# Changing a nanobody against a Nitrospira cupredoxin-like protein

The target was an EfeO-type cupredoxin-like domain-containing protein from Nitrospira.

Target sequence: MRFPAAHRAIRSAGLCIGAGLLAACAAVSPGTDSVPTHHIQIQNGVTPQRLDVHVGDEIRWHNLRSEPVKISLLSHLSGSGVSCQTGFSSFGSLDDTATIPPNGYVSLCFSQAGSIQYNVWLNLDDPLRSMTPTARIVVSTRPT

Starting nanobody, numbered sequentially along the chain: EVQLVESGGGLVQAGGSLRLSCVASGINISGRAMAWYRQPPGNERDWVATIAGGETRYADSVKGRFTVSRDNAKNTLYLQMNSLEPEDTATYYCWDFKLSIWGQGTLVTVSS

Predicted structure:
């Protein structure tokens, strides 16, 4: 029973966490290559309206509404400025807008320091009255 | 193919006025949710105003100075800008909500 993967717990410590007092699995060092995920909630507005993150962190926008919402970034996204994305792709290329399905999410990882402003439309059938106040993500370099 | 083409930008002194036009082709703009955005040099795009049907909304920084309108017969969206300030210097973009498309922009420079 030879399995290239079976020699491994995966590189993460996932296999052994559920085994109660099996401290040996819990002794696997957390990967230093994991990055935080920050969560933004969309319901009657955007919470938080300002989010401070570091380069490479994942940001997830969660649609807590029962109807789709639209997010529009006020900056053009480039492949060199983004290291991950879910939901910000159109016609095979990165897009500065996304529609977030009910109870779903979209995400980005920014690879460059800067400030990104955006708006969310909470009701696609009433864009005039459903735009949220402009929110901001501040991306900084990691502390040394 | 749908296109939005902005025009009417230029150099104007503070306190002056300009009217920007956004001519649409490939869609009928009547009743559509559309917006004006602006991008100051070296900065992010900022929302300016939205029109949907016969109703409008404005950013606080432009309320009372800017007016959005449209001429359905000419398939054209307008932005009337009065009492211009140097801080209004930007490239102005027309945007369609449903299609999420931009025009190419028109530069407005307000000198003090």

All structures and binding outcomes here were predicted by computer, and none was measured.

## Thr50 to Ile and Phe97 to Ile

Modeling suggested that changing the nanobody's Thr50 to Ile and Phe97 to Ile loosened binding relative to the template, meaning the best design so far, here the starting one.

Thr50, in CDR2, had rested against the target's Leu128. Phe97, in CDR3, had packed against the target's Lys70, Trp121, Leu124 and Pro127, while its backbone hydrogen-bonded to Lys70. The mutant could not be docked reliably, so its contacts were unknown. Isoleucine is greasy but lacks a broad, flat ring and may have covered that patch poorly, although either change could have been responsible.

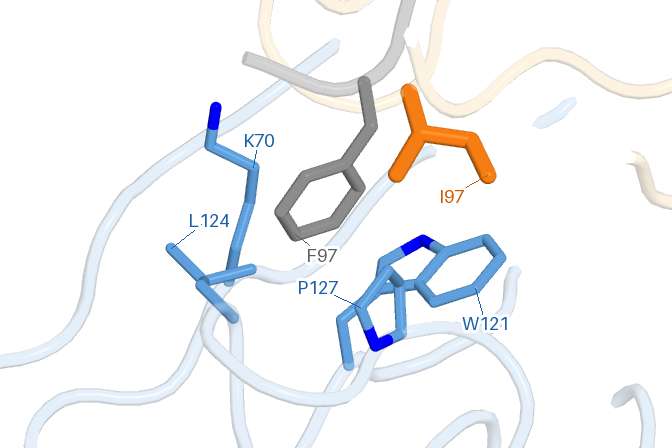
Phe97 to Ile, with the old side chain in gray, the new one in orange and the target's Lys70, Trp121, Leu124 and Pro127 in blue. Each close-up shows one of several predicted models, with close polar atoms joined by dashes; some don't hold up in repeat predictions, and the text doesn't count them.

## Ile51 to Val and Phe97 to Arg

The mutant carrying Ile51 to Val and Phe97 to Arg was predicted to bind less tightly than the template.

Ile51, in CDR2, had only grazed the target's Leu128, so Phe97 was the likelier source of the loss. No dependable pose emerged, but arginine would bring a positive charge to a largely nonpolar patch beside the target's positive Lys70.

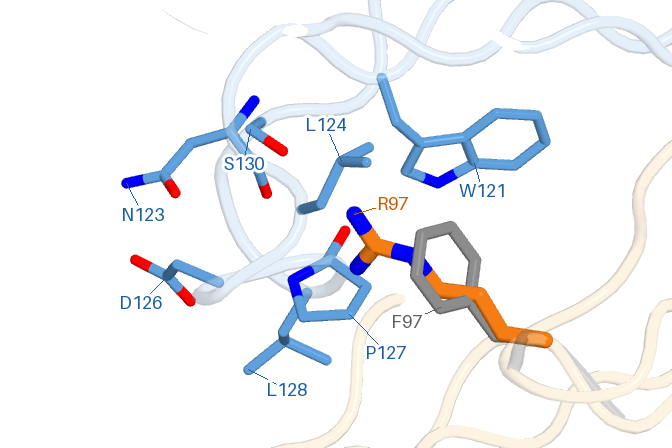
Phe97 to Arg, laid onto the template's pose, near the target's Trp121, Leu124, Asp126 and Pro127.

## Glu55 to Trp and Ser100 to Thr

The binding prediction for Glu55 to Trp with Ser100 to Thr was a loss.

Glu55, in CDR2, had lain against the target's Leu128 and formed a salt bridge with its Arg129. Ser100, in CDR3, had hydrogen-bonded to the target's Lys70. The mutant's placement was uncertain. Threonine retains a hydroxyl, whereas tryptophan cannot form a salt bridge, which made position 55 the stronger suspect.

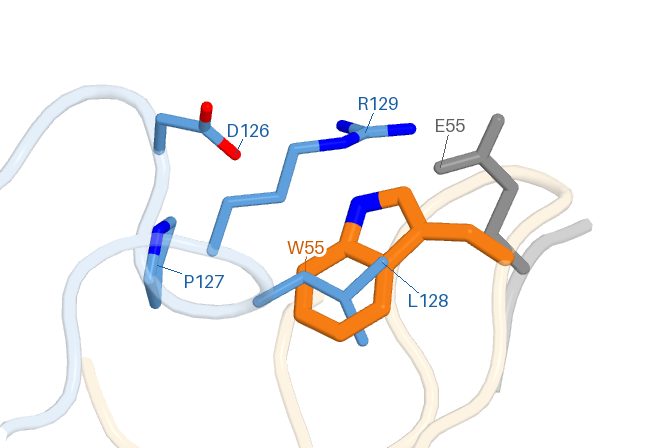
Glu55 to Trp, laid onto the template's pose, near the target's Pro127, Leu128 and Arg129.

## Thr50 to Asp and Glu55 to Asp

Modeling indicated that Thr50 to Asp with Glu55 to Asp weakened binding relative to the template.

Both original residues had touched the target's Leu128, and the mutant gave no trustworthy complex. Aspartate at 50 would put a charge against that leucine. At 55 it keeps the charge but is one carbon shorter, and might have fallen short of the target's Arg129.

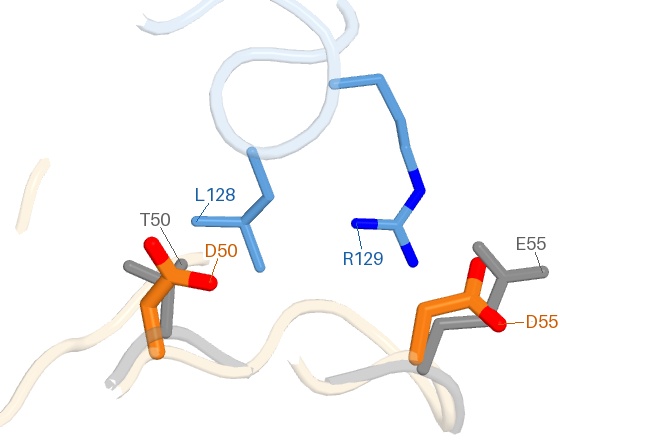
Glu55 to Asp and Thr50 to Asp, beside the target's Leu128 and Arg129.

## Thr50 to Ile and Lys98 to Arg

With Thr50 to Ile and Lys98 to Arg, the complex was predicted to hold together more tightly than the template's.

Where Thr50 had packed only on the target's Leu128, Ile50 also reached Trp121 and Pro127. Residue 98, in CDR3, merely brushed the target's Lys70 as either lysine or arginine. The wider nonpolar contact was a possible explanation, but neither change was tried alone. This mutant became the template.

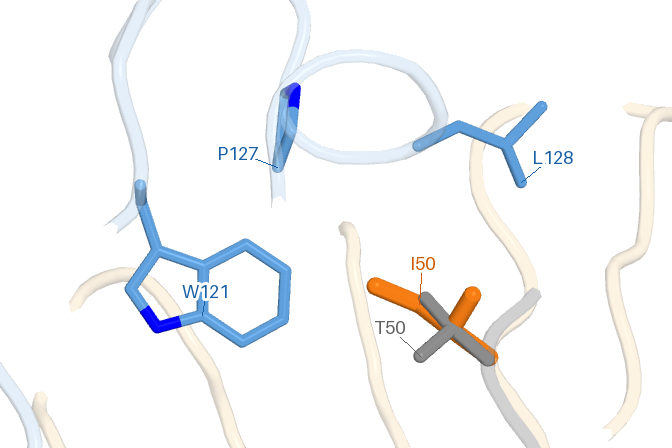
Thr50 to Ile, beside the target's Trp121, Pro127 and Leu128.

## Arg57 to Trp and Phe97 to Leu

For Arg57 to Trp with Phe97 to Leu, the computed outcome was a large loss of binding.

Arg57, in CDR2, had packed on the target's Leu128 and hydrogen-bonded to its backbone. The mutant had no reliable pose. It traded that long, flexible side chain for a rigid one and also removed the ring that had covered the target's Trp121 and its neighbors. Either could have been costly.

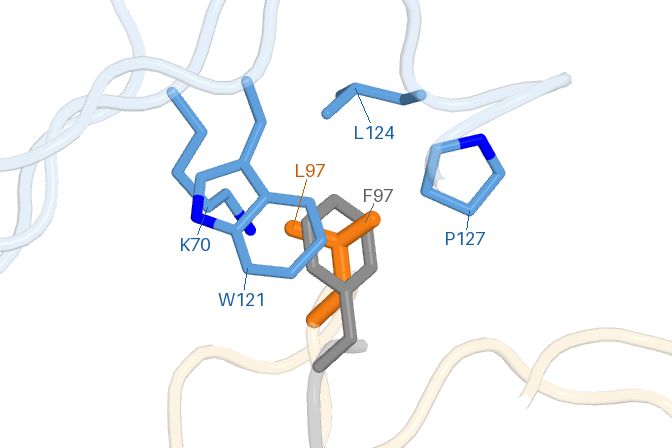
Phe97 to Leu, among the target's Lys70, Trp121, Leu124 and Pro127.

## Phe97 to Trp

The modeled complex suggested that Phe97 to Trp tightened binding compared with the template.

Trp97 kept the backbone hydrogen bond to the target's Lys70 and packed on the same Lys70, Trp121, Leu124 and Pro127. With the partners unchanged, the larger ring system probably covered them more fully. Because this change came alone, the gain could be assigned to it, and Trp97 joined the template.

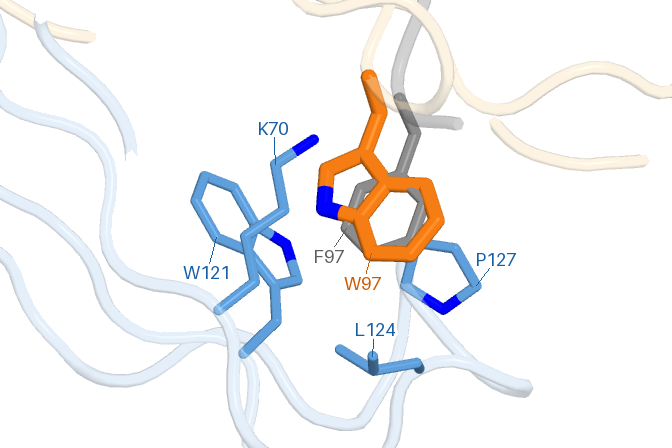
Phe97 to Trp, among the target's Lys70, Trp121, Leu124 and Pro127.

## Ala52 to Leu

The Ala52 to Leu mutant was expected to bind less tightly than the template.

Ala52, in CDR2, had packed on the target's Leu128, and leucine touched Pro127 as well. The added contact brought no benefit. Perhaps the small methyl group let CDR2 sit close to this target loop, and a bulkier side chain crowded it.

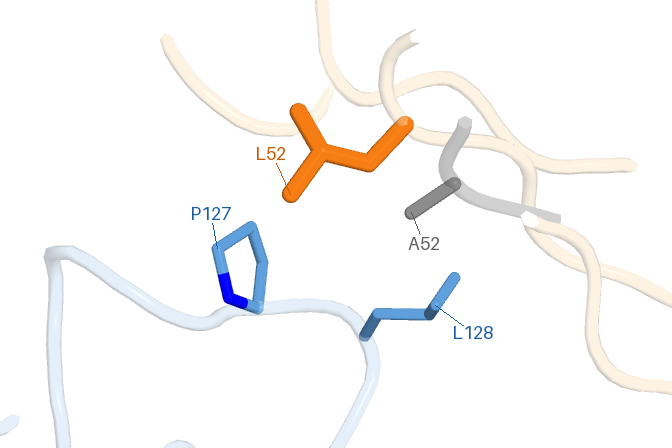
Ala52 to Leu, beside the target's Pro127 and Leu128.

## Arg57 to Gly

The binding prediction for Arg57 to Gly was a loss.

In this template, Arg57 had packed on the target's Leu128 while lying near the like charge of its Arg129. Glycine removed that possible repulsion but was left with hardly any contact with Leu128. Arginine's packing was apparently worth more than its charge cost, although glycine may also have made the backbone more flexible.

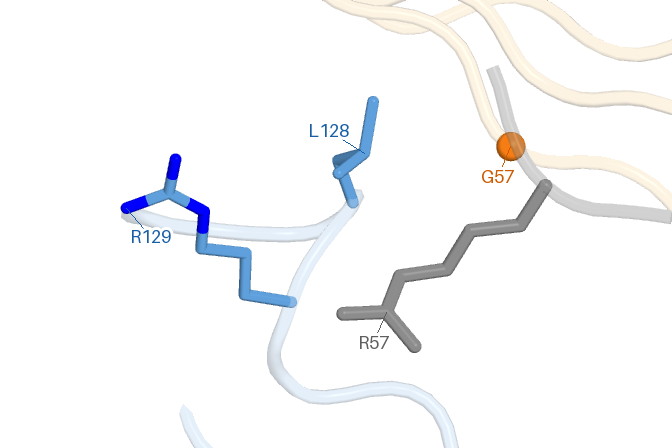
Arg57 to Gly, near the target's Leu128 and Arg129.

## Ala52 to Met and Arg57 to Tyr

Modeling suggested that Ala52 to Met with Arg57 to Tyr greatly loosened binding relative to the template.

Both original side chains had lain against the target's Leu128, and the mutant could not be placed with confidence. Methionine may have crowded position 52, as leucine seemed to, and tyrosine may have been too rigid to replace arginine. Their effects could not be separated.

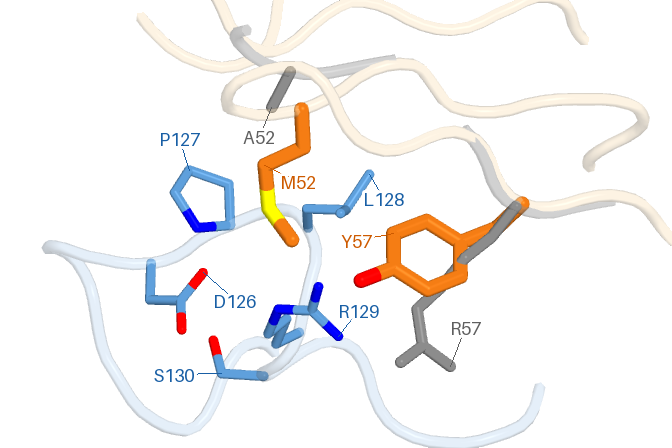
Arg57 to Tyr and Ala52 to Met, laid onto the template's pose, near the target's Pro127, Leu128 and Arg129.

## Glu55 to Val and Trp97 to Leu

The mutant with Glu55 to Val and Trp97 to Leu was predicted to bind far less tightly than the template.

No convincing pose was found. Valine could not keep Glu55's salt bridge to the target's Arg129, and leucine offered much less surface than tryptophan to the patch around the target's Trp121. Both losses may have mattered.

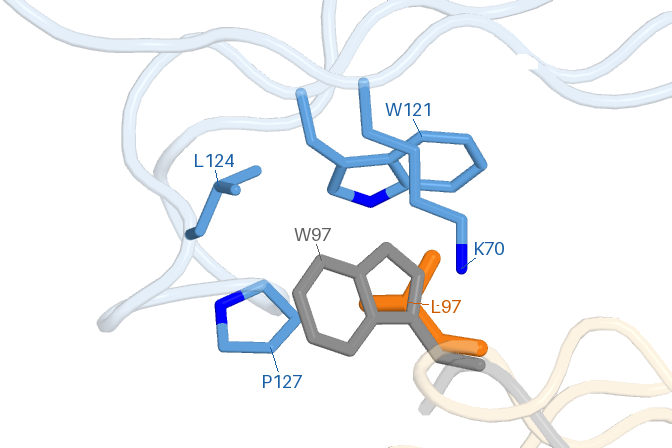
Trp97 to Leu, laid onto the template's pose, among the target's Lys70, Trp121, Leu124 and Pro127.

## Trp97 to Arg

For Trp97 to Arg, the computed result was a steep drop in binding.

This change alone left the complex without a dependable pose. Arginine is large and has a flat end, so size by itself evidently did not suffice. The target's Trp121, Leu124 and Pro127, with Lys70 alongside, appeared to prefer an uncharged aromatic partner.

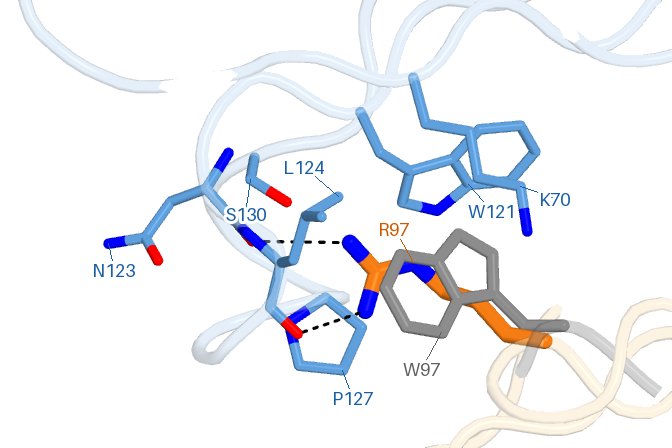
Trp97 to Arg, near the target's Lys70, Trp121, Leu124 and Pro127.

## Ala33 to Asp and Arg98 to Lys

Modeling indicated that Ala33 to Asp with Arg98 to Lys weakened binding sharply relative to the template.

Ala33, in CDR1, had packed on the target's Pro127, while Arg98 had only skimmed its Lys70. The mutant's pose was unresolved. Lysine at 98 had been compatible with docking in the starting design, so suspicion fell more on aspartate, whose charge would be costly to bury against a proline ring.

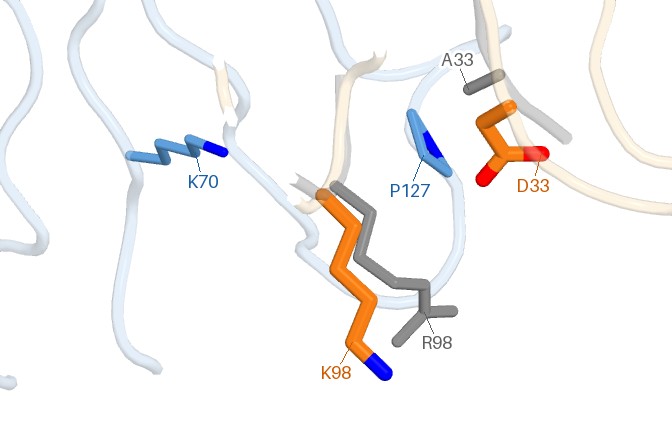
Ala33 to Asp and Arg98 to Lys, with the target's Pro127 and Lys70.

## Ile51 to Leu and Ser100 to Thr

With Ile51 to Leu and Ser100 to Thr, the complex was predicted to be weaker than the template's.

Leu51, like isoleucine, scarcely met the target's Leu128. Thr100 kept the hydrogen bond to the target's Lys70 and added packing on the target's Thr97. Elsewhere, the nanobody's Asp46 gained a hydrogen bond and packing with the target's Thr134. These contacts did not explain the loss.

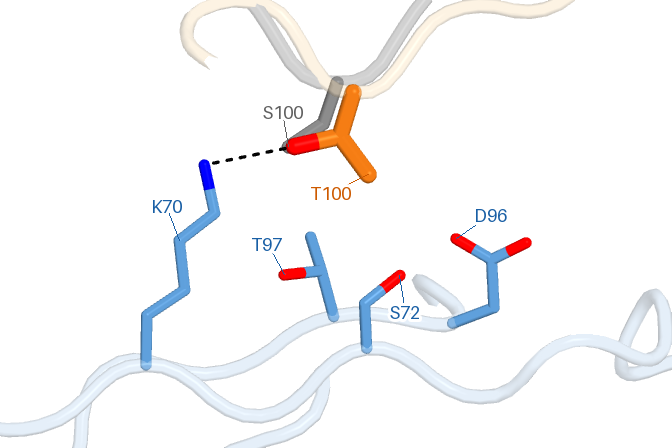
Ser100 to Thr, near the target's Lys70, Ser72 and Thr97.

## Ser30 to Arg and Trp97 to Phe

The binding prediction for Ser30 to Arg with Trp97 to Phe was a large loss.

Position 30, in CDR1, made no lasting contact with the target in either form. Phe97 kept tryptophan's packing partners and the backbone hydrogen bond to the target's Lys70. Reversing the earlier gain at 97 probably contributed, but the contacts did not account for so large a drop, and an indirect effect of Arg30 remained possible.

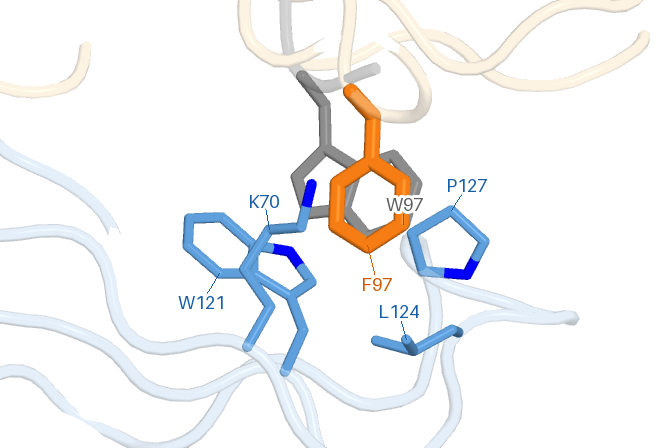
Trp97 to Phe, among the target's Lys70, Trp121, Leu124 and Pro127.

## Ile50 to Thr and Thr56 to Gly

The modeled complex suggested that Ile50 to Thr with Thr56 to Gly tightened binding compared with the template.

In this template Ile50 had packed only on the target's Leu128, and threonine did the same. Position 56, in CDR2, remained at the fringe of that leucine. Farther away, the nanobody's framework Arg45 gained a backbone hydrogen bond to the target's Gln117. Glycine may have let CDR2 relax and the nanobody settle differently, but neither change was isolated. Both were kept.

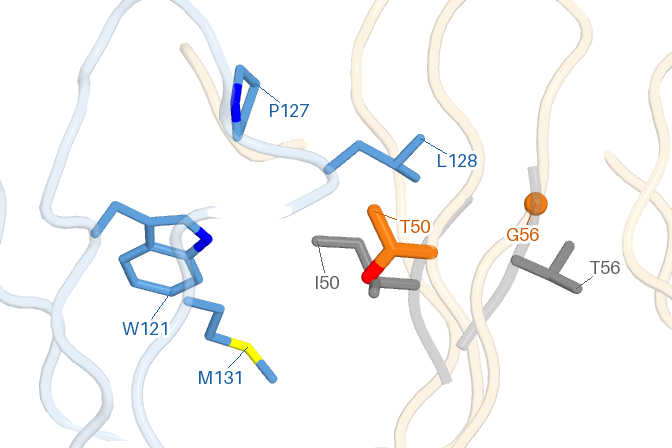
Ile50 to Thr and Thr56 to Gly, near the target's Trp121, Pro127, Leu128 and Met131.

## The resulting design

That mutant was the best overall, with a confidently modeled interface and predicted binding far better than at the start. It carried Thr56 to Gly, Phe97 to Trp and Lys98 to Arg, while position 50 had returned to threonine.

Final sequence: EVQLVESGGGLVQAGGSLRLSCVASGINISGRAMAWYRQPPGNERDWVATIAGGEGRYADSVKGRFTVSRDNAKNTLYLQMNSLEPEDTATYYCWDWRLSIWGQGTLVTVSS

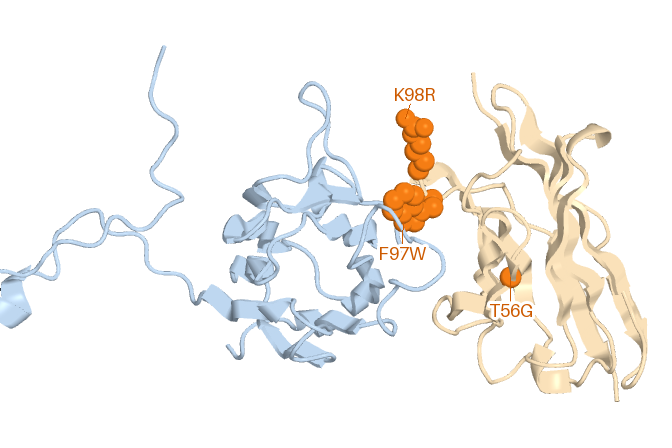
The whole final complex, with the target in pale blue, the nanobody in pale orange and the side chains that differ from the start as orange spheres.

## What this target wanted from a binder

Above all, the predictions favored a large aromatic side chain at nanobody position 97, against the target's Lys70, Trp121, Leu124 and Pro127. Tryptophan outperformed phenylalanine, and every mutant with isoleucine, leucine or arginine there lost ground.

Around the target's loop from Pro127 to Arg129, they favored small alanines at 33 and 52, threonine or isoleucine at 50, glutamate at 55 for the salt bridge, and a long arginine at 57. Gly56 and Arg98 each arrived in an improved pair, so their individual value remained uncertain.

Other nanobody residues completed the modeled interface. Ser100 hydrogen-bonded to the target's Lys70, Trp95 packed on its Trp121, and the framework's Trp47 covered its Met131. Tyr37 and Trp102 packed on the target's Leu74, with Tyr37 also hydrogen-bonding to Asn119. Glu44 hydrogen-bonded to the target's Ser115 and formed a salt bridge with its Arg136, while Arg45 held its Gln117. Of these, only Ser100 was varied.

The predictions argued against losing the ring at 97, adding bulk at 52 or stripping the side chain from 57. Less directly, since these changes came in pairs, they disfavored aspartate at 33 or 50, aromatic rings at 57 and replacing Glu55. Extra contacts alone did not ensure a predicted gain.